User: The target is a polymerase beta nucleotidyltransferase domain-containing protein: MGIPERWRGHIPLPEGIKGSLEELTPIFEQEGVILAYLFGSLAKTGEVGEREPHDVDLALLTEGKPAWKLWDEISLALGTERLDIADLRRASPVLLFEIIRSGRLIYSSDDAARERFVLDVLHLYRDTAPLRRRQRAALKRRMDRWCEESR

The starting design is a 90-residue minibinder: MSETTRRFLSEAEFQELVDGLEHADDMEAVARRFVRKLINQGASGLDIFDIFEEAQGRLKDPERARALPQVLSAVLREFDDQYGLFGDNQ

Here is the predicted structure of the unmutated complex.
Amino acid sequence: MGIPERWRGHIPLPEGIKGSLEELTPIFEQEGVILAYLFGSLAKTGEVGEREPHDVDLALLTEGKPAWKLWDEISLALGTERLDIADLRRASPVLLFEIIRSGRLIYSSDDAARERFVLDVLHLYRDTAPLRRRQRAALKRRMDRWCEESR
Amino acid sequence: MSETTRRFLSEAEFQELVDGLEHADDMEAVARRFVRKLINQGASGLDIFDIFEEAQGRLKDPERARALPQVLSAVLREFDDQYGLFGDNQ
Repeated sequence: MGIPERWRGHIPLPEGIKGSLEELTPIFEQEGVILAYLFGSLAKTGEVGEREPHDVDLALLTEGKPAWKLWDEISLALGTERLDIADLRRASPVLLFEIIRSGRLIYSSDDAARERFVLDVLHLYRDTAPLRRRQRAALKRRMDRWCEESR
Repeated sequence: MSETTRRFLSEAEFQELVDGLEHADDMEAVARRFVRKLINQGASGLDIFDIFEEAQGRLKDPERARALPQVLSAVLREFDDQYGLFGDNQ
């Protein structure tokens, strides 16, 4: 049994993928999306030293529908299964901060909601910093031990 | 499947991870894709560690099982540059 084709790592994103992102607006409107961000490698394409994008990373805030339920429609519109959807209601503080700091807003239905969201992320990121430092230290220790045990 | 793994992956998705780590030409590419998926689902670095440690226990090839920690370490370091997982603690 082989792995699914999407795991082979050498299939590029379709040509014109960035133009196809603009075609998502009707889907966002229809499905009650409040905010959509593009993040990850595709958001950074064109920056000095950045590698070719391998995936489309979208982050969605919806009115109530779980963000993952939009996967099929968005995948079809983009013409690729190399699509990962993050739910802005569930994303970690670190991911949320990365999204607002270096992602690109591609859809907003409510600018006031966007502004409240950004402020909430900044507060959450600041307020969780001590915990996140402890978690990073714990992760490093567990990874170091795991690597040594496997030599 | 552990409680952590069930929070983030279906049984089918976890088996896809295990099968990919076992058989793919590029273990690192499989790990990278799943780490990205897990980050996007809200998993912490510790959640990801637990899931990959469980996957290691499912691998049949001892060389692949032995290699997995270094593969995950490299992938997490890559995402740390972007997401601050191991970040500078100073």

How does it sit on the target?

Reply: All structures and binding effects described here are computed, and none is measured. The binder's helices 4 and 5 lie against a target helix bearing Leu139, Arg142, Met143 and Trp146. Binder helix 3 meets a second patch, including the target's Trp7, Ala86 and acidic Asp55 and Asp57.

User: What happens with Asn40 to Tyr in binder helix 3?

Reply: This variant scores above the start and becomes the parent, the design on which further substitutions are made. Asn40 touches only the target's Ala86, whereas tyrosine also reaches its Phe39, Asp57, Asp84, Ile85 and Leu95. Tyr40 hydrogen-bonds to target Asp57 too, and its backbone pairs with that of Asp87. The large ring probably covers a surface that asparagine leaves open.

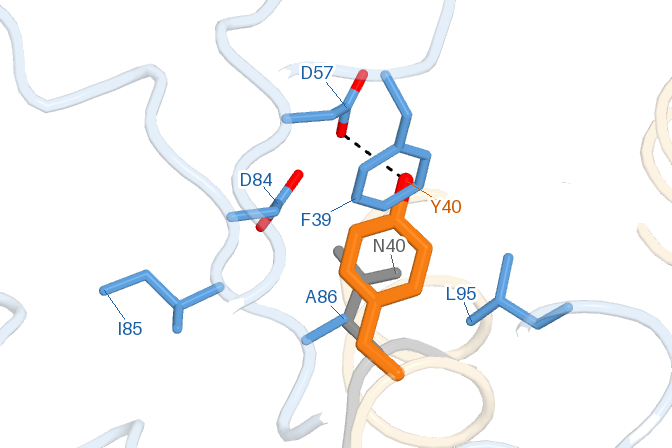
Asn40 to Tyr is shown with the old side chain gray, the new one orange, and target Phe39, Asp57, Asp84, Ile85, Ala86 and Leu95 blue. Each close-up shows one of several predicted models, with close polar atoms joined by dashes; the description keeps to bonds found in a majority of the models.

User: And Phe52 to Pro in binder helix 4?

Reply: It is inferior by the score, so Phe52 stays. Proline rests against the target's Trp146, which phenylalanine only grazes, but the binder's Phe49 loses Trp146 and its Leu72 loses Met143. Proline lacks the backbone NH that a helix uses for hydrogen bonding, so it may disturb the surrounding packing.

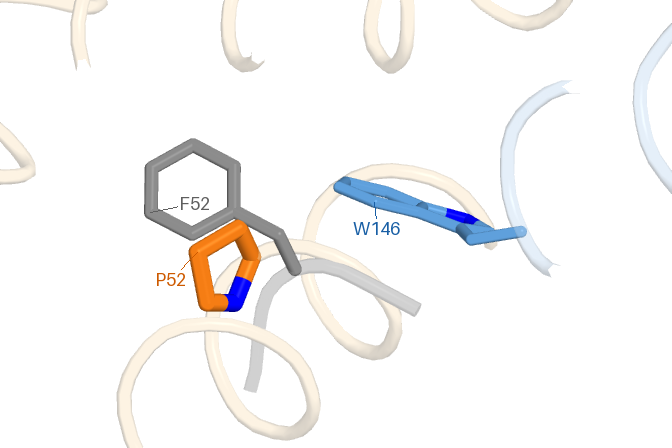
Phe52 to Pro is shown beside target Trp146.

User: What about Asp88 to Leu, in the binder's final loop?

Reply: The variant is superior by the score and is carried forward. Aspartate has no lasting contact with the target, while leucine lies against its Leu139 and Lys140. The binder's Leu85 also gains target Leu95, although some contacts elsewhere are lost. A nonpolar side chain plausibly suits both Leu139 and the hydrocarbon stem of Lys140.

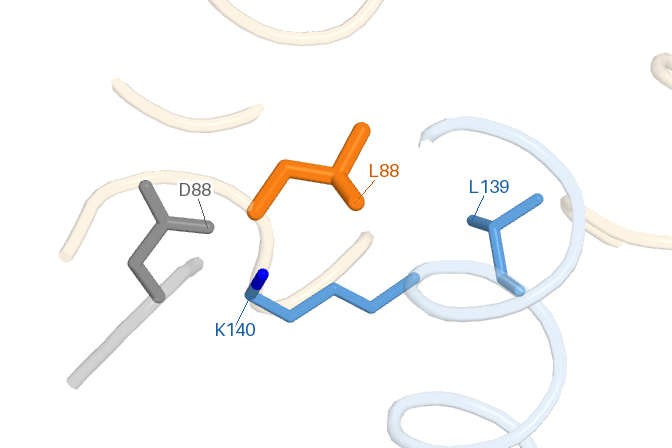
Asp88 to Leu is shown with target Leu139 and Lys140, the old binder overlaid on the new pose.

User: In that same loop, how do Leu85 to Tyr and Phe86 to Trp fare together?

Reply: They score far below the parent and are dropped. Tyr85 keeps the target's Val94 and Leu95, and Trp86 keeps Leu139 while adding a backbone hydrogen bond to Arg136. Elsewhere, binder Tyr83 loses target Phe39. The larger rings may crowd the loop, but the contacts do not explain so large a fall, and neither substitution can be blamed alone.

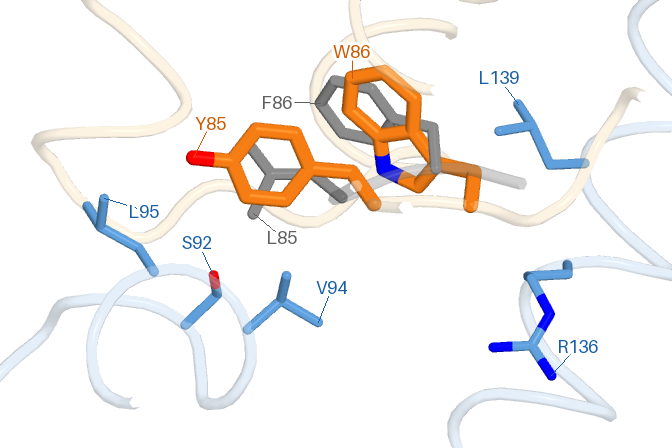
Leu85 to Tyr and Phe86 to Trp are shown with target Val94, Leu95, Arg136 and Leu139.

User: What about the binder's Asp50 to Trp, in helix 4, with Phe86 to Glu?

Reply: This pair is far inferior by the score, and the parent stands. Trp50 touches the target's Arg142 but gives up aspartate's salt bridge to it. Glu86 loses phenylalanine's contact with target Leu139 and only brushes Val94 and Arg136. The lost charge pair, the lost nonpolar packing or both could be responsible.

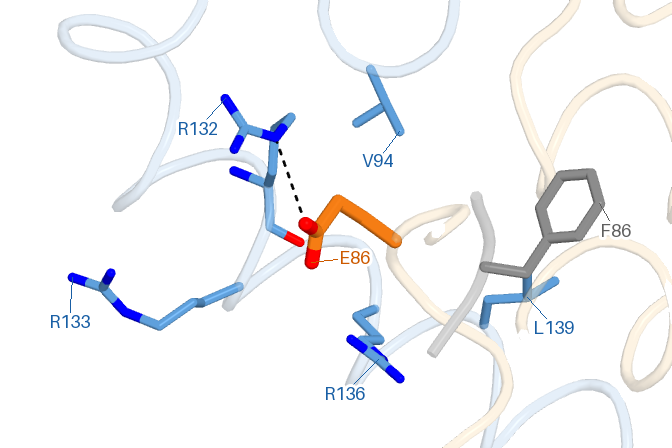
Phe86 to Glu is shown near target Val94, Arg136 and Leu139.

User: And Phe49 to Tyr with Glu53 to Lys, both in binder helix 4?

Reply: The variant scores about level with the parent and is not kept. Tyr49 retains the target's Arg142 and Trp146 but loses Met143, while Lys53 lies against Trp146 as glutamate does. Most of the packing survives, which may be why little changes.

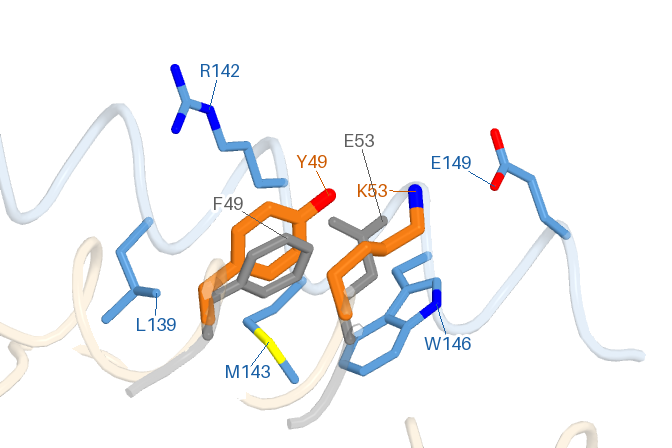
Phe49 to Tyr and Glu53 to Lys are shown with target Arg142, Met143, Trp146 and Glu149.

User: What does Leu76 to Pro do in binder helix 5?

Reply: It scores far below the parent, so leucine remains. Leu76 sits against the target's Met143, whereas proline finds no steady partner, and binder Gln70 also loses target Cys147. Proline probably both removes nonpolar packing and distorts the helix.

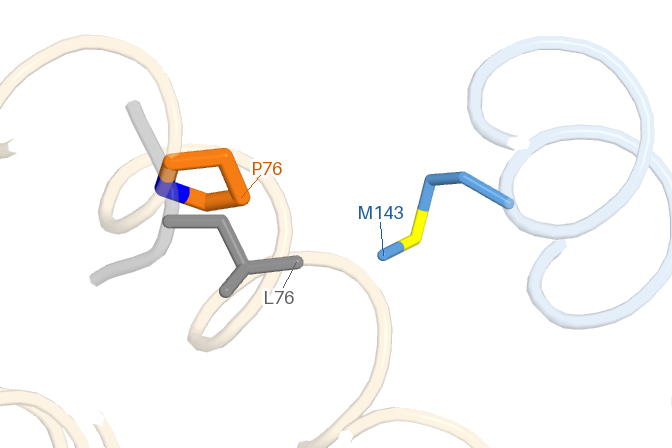
Leu76 to Pro is shown beside target Met143.

User: What about the binder's Glu53 to Lys alone?

Reply: The score is essentially unchanged, and Glu53 stays. Lysine keeps the contact with target Trp146 and adds a salt bridge to Glu149. That bridge may be worth little because water competes for charges at an interface's edge.

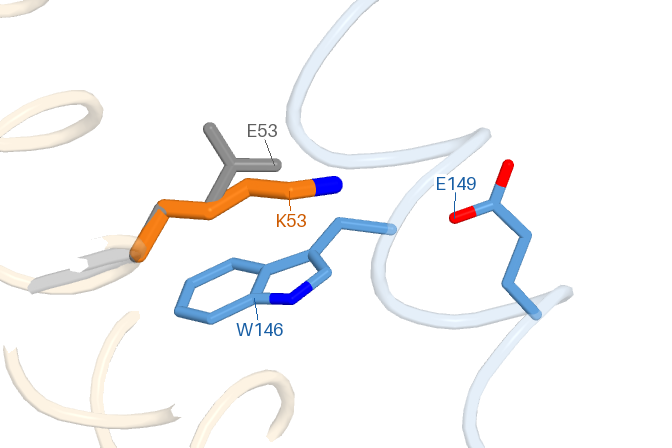
Glu53 to Lys is shown with target Trp146 and Glu149.

User: And Gln70 to Met in binder helix 5?

Reply: It is on a par with the parent and is not adopted. Both side chains touch the target's Cys147, so a less polar residue of similar length seems to add little here.

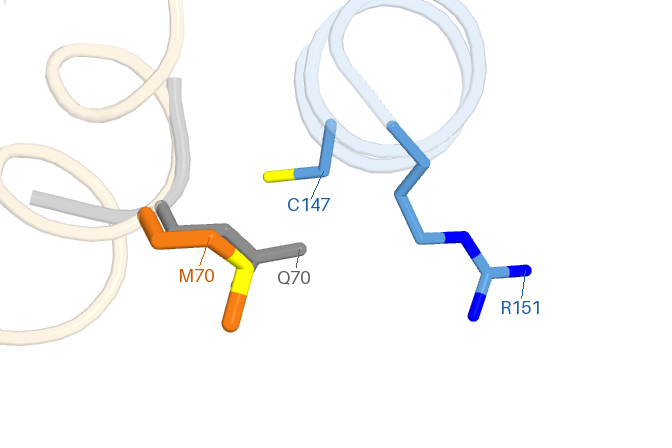
Gln70 to Met is shown near target Cys147 and Arg151.

User: How does the binder's Tyr40 to Phe compare?

Reply: Phenylalanine is inferior by the score, so tyrosine is retained. The ring keeps most of its target neighbours but loses Leu95, the hydrogen bond to Asp57 and the backbone bond to Asp87. Since the two residues differ only by a hydroxyl, that group probably helps anchor the ring.

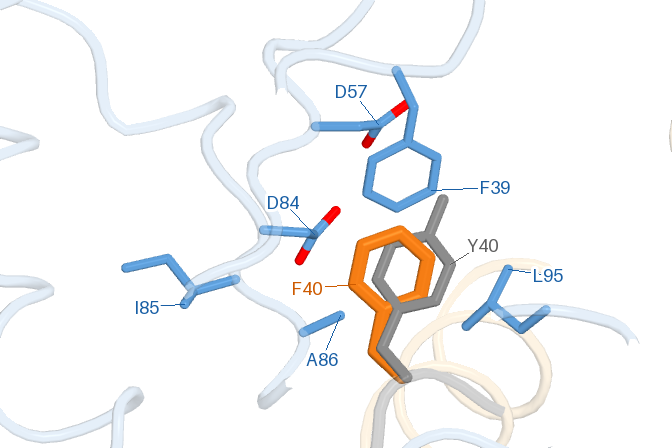
Tyr40 to Phe is shown among target Phe39, Asp57, Asp84, Ile85, Ala86 and Leu95.

User: What about Pro69 to Trp in binder helix 5?

Reply: It scores below the parent and is set aside. Proline meets the target's Trp146, Cys147 and Ser150, while tryptophan loses Ser150, and binder Glu53 comes away from Trp146. The compact proline appears to fit this spot better than a bulky ring.

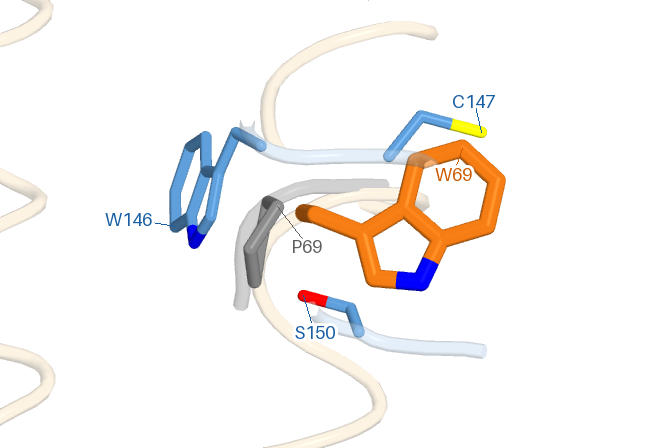
Pro69 to Trp is shown with target Trp146, Cys147 and Ser150.

User: And Arg36 to Lys in binder helix 3, with Ser44 to Ile in the following loop?

Reply: Together they score above the parent, and both are carried forward. In the parent, Arg36 forms a salt bridge with the target's Asp84, whereas lysine pairs with Asp55 and Asp57 as well. Ser44 has no stable contact, but isoleucine rests on target Gln135. Better charge pairing, added packing or both may account for the gain, since neither substitution appears alone.

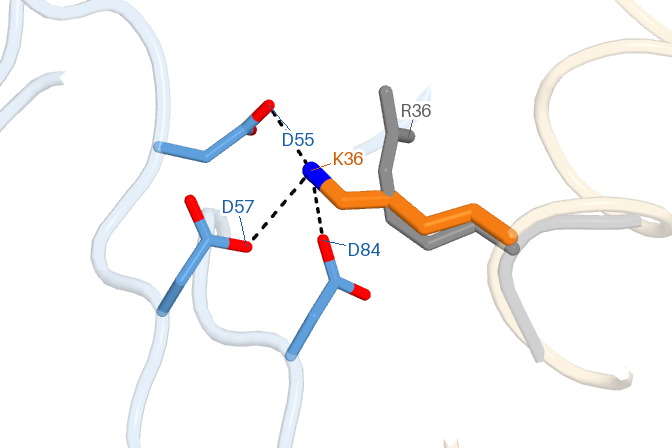
Arg36 to Lys is shown with target Asp55, Asp57 and Asp84.

User: What does Arg33 to Met do in binder helix 3?

Reply: It scores about the same as the parent, which keeps Arg33. Methionine preserves the contact with target Trp7 and removes a positive charge near target Arg6, suggesting that this repulsion costs little.

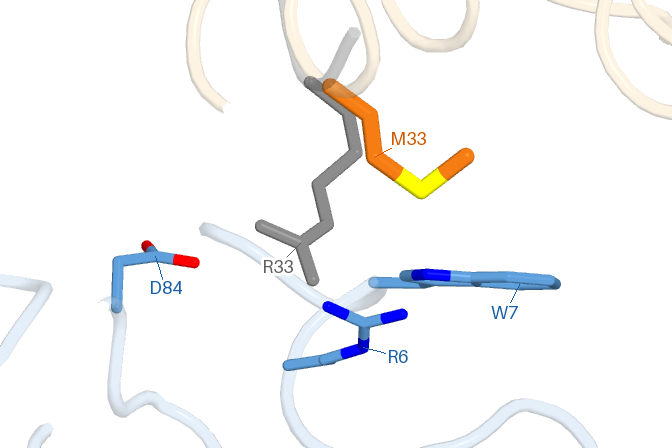
Arg33 to Met is shown near target Arg6, Trp7 and Asp84.

User: And Gly84 to Asp in the binder's final loop?

Reply: The score hardly moves, so glycine stays. Both residues make a backbone hydrogen bond to the target's Arg136, and aspartate adds a salt bridge to it. The cost of shedding water or restricting the loop may offset that pairing.

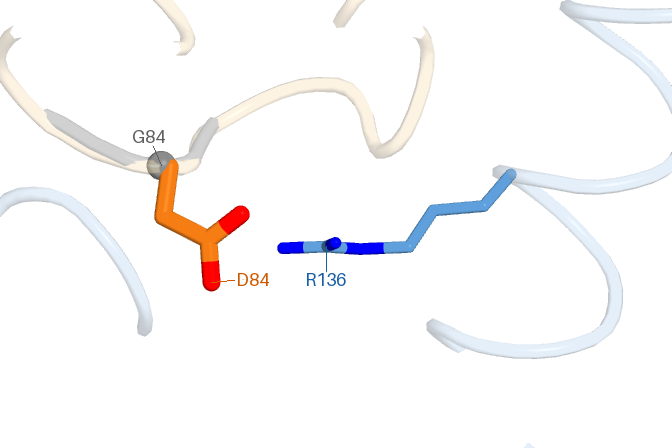
Gly84 to Asp is shown beside target Arg136.

User: What about the binder's Leu46 to Phe, in helix 4, with Leu85 to Phe?

Reply: By the score, this variant is far inferior and is dropped. Phe46 keeps the target's Gln135, Ala138, Leu139 and Arg142, and Phe85 keeps Val94 and Leu95. However, binder Ile44 loses Gln135, and binder Tyr83 loses Phe39 and Leu95. The rings may displace their neighbours, though their separate effects are unknown.

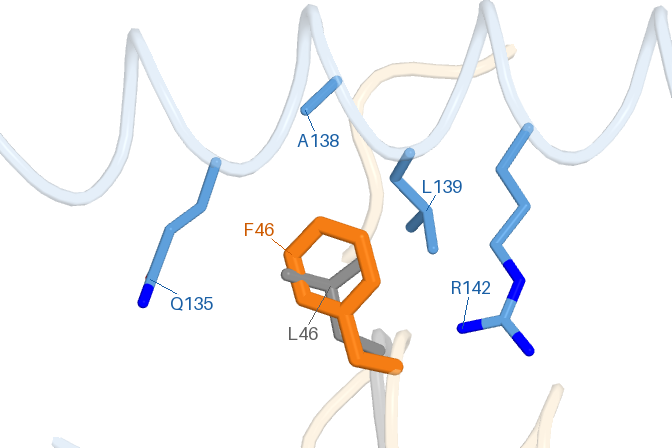
Leu46 to Phe is shown with target Gln135, Ala138, Leu139 and Arg142.

User: Which design is best overall?

Reply: The one combining Asn40 to Tyr, Asp88 to Leu, Arg36 to Lys and Ser44 to Ile scores far above the start, and its interface is predicted with confidence.

Its sequence is: MSETTRRFLSEAEFQELVDGLEHADDMEAVARRFVKKLIYQGAIGLDIFDIFEEAQGRLKDPERARALPQVLSAVLREFDDQYGLFGLNQ

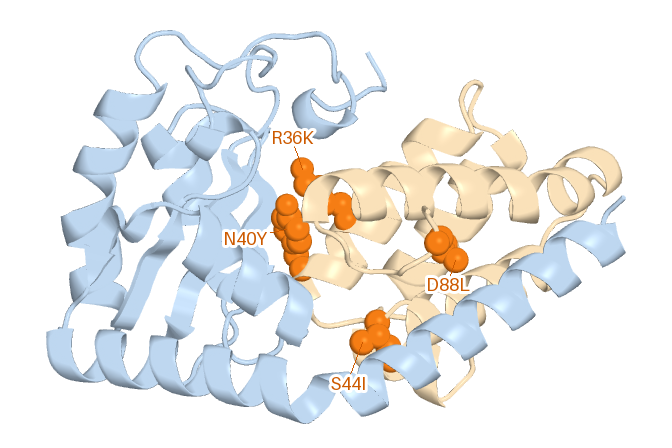
The final complex shows the target in pale blue and the binder in pale orange, with side chains that differ from the start as orange spheres.

User: What does this target want from a binder?

Reply: The predictions favor tyrosine at binder position 40, with its ring against the target's strands and a hydrogen bond to Asp57, and leucine at 88 against target Leu139 and Lys140. As a pair, they favor lysine at 36 among the target's aspartates and isoleucine at 44 beside its Gln135. The binder's nonpolar Leu46, Phe49, Pro69, Leu72 and Leu76 line the target helix in the modelled complex, and added salt bridges at 53 or 84 bring no clear benefit.

They disfavor proline at binder positions 52 and 76 and tryptophan at 69. They also disfavor larger aromatics at 85 together with 46 or 86, and giving up both the Asp50 salt bridge and the Phe86 packing.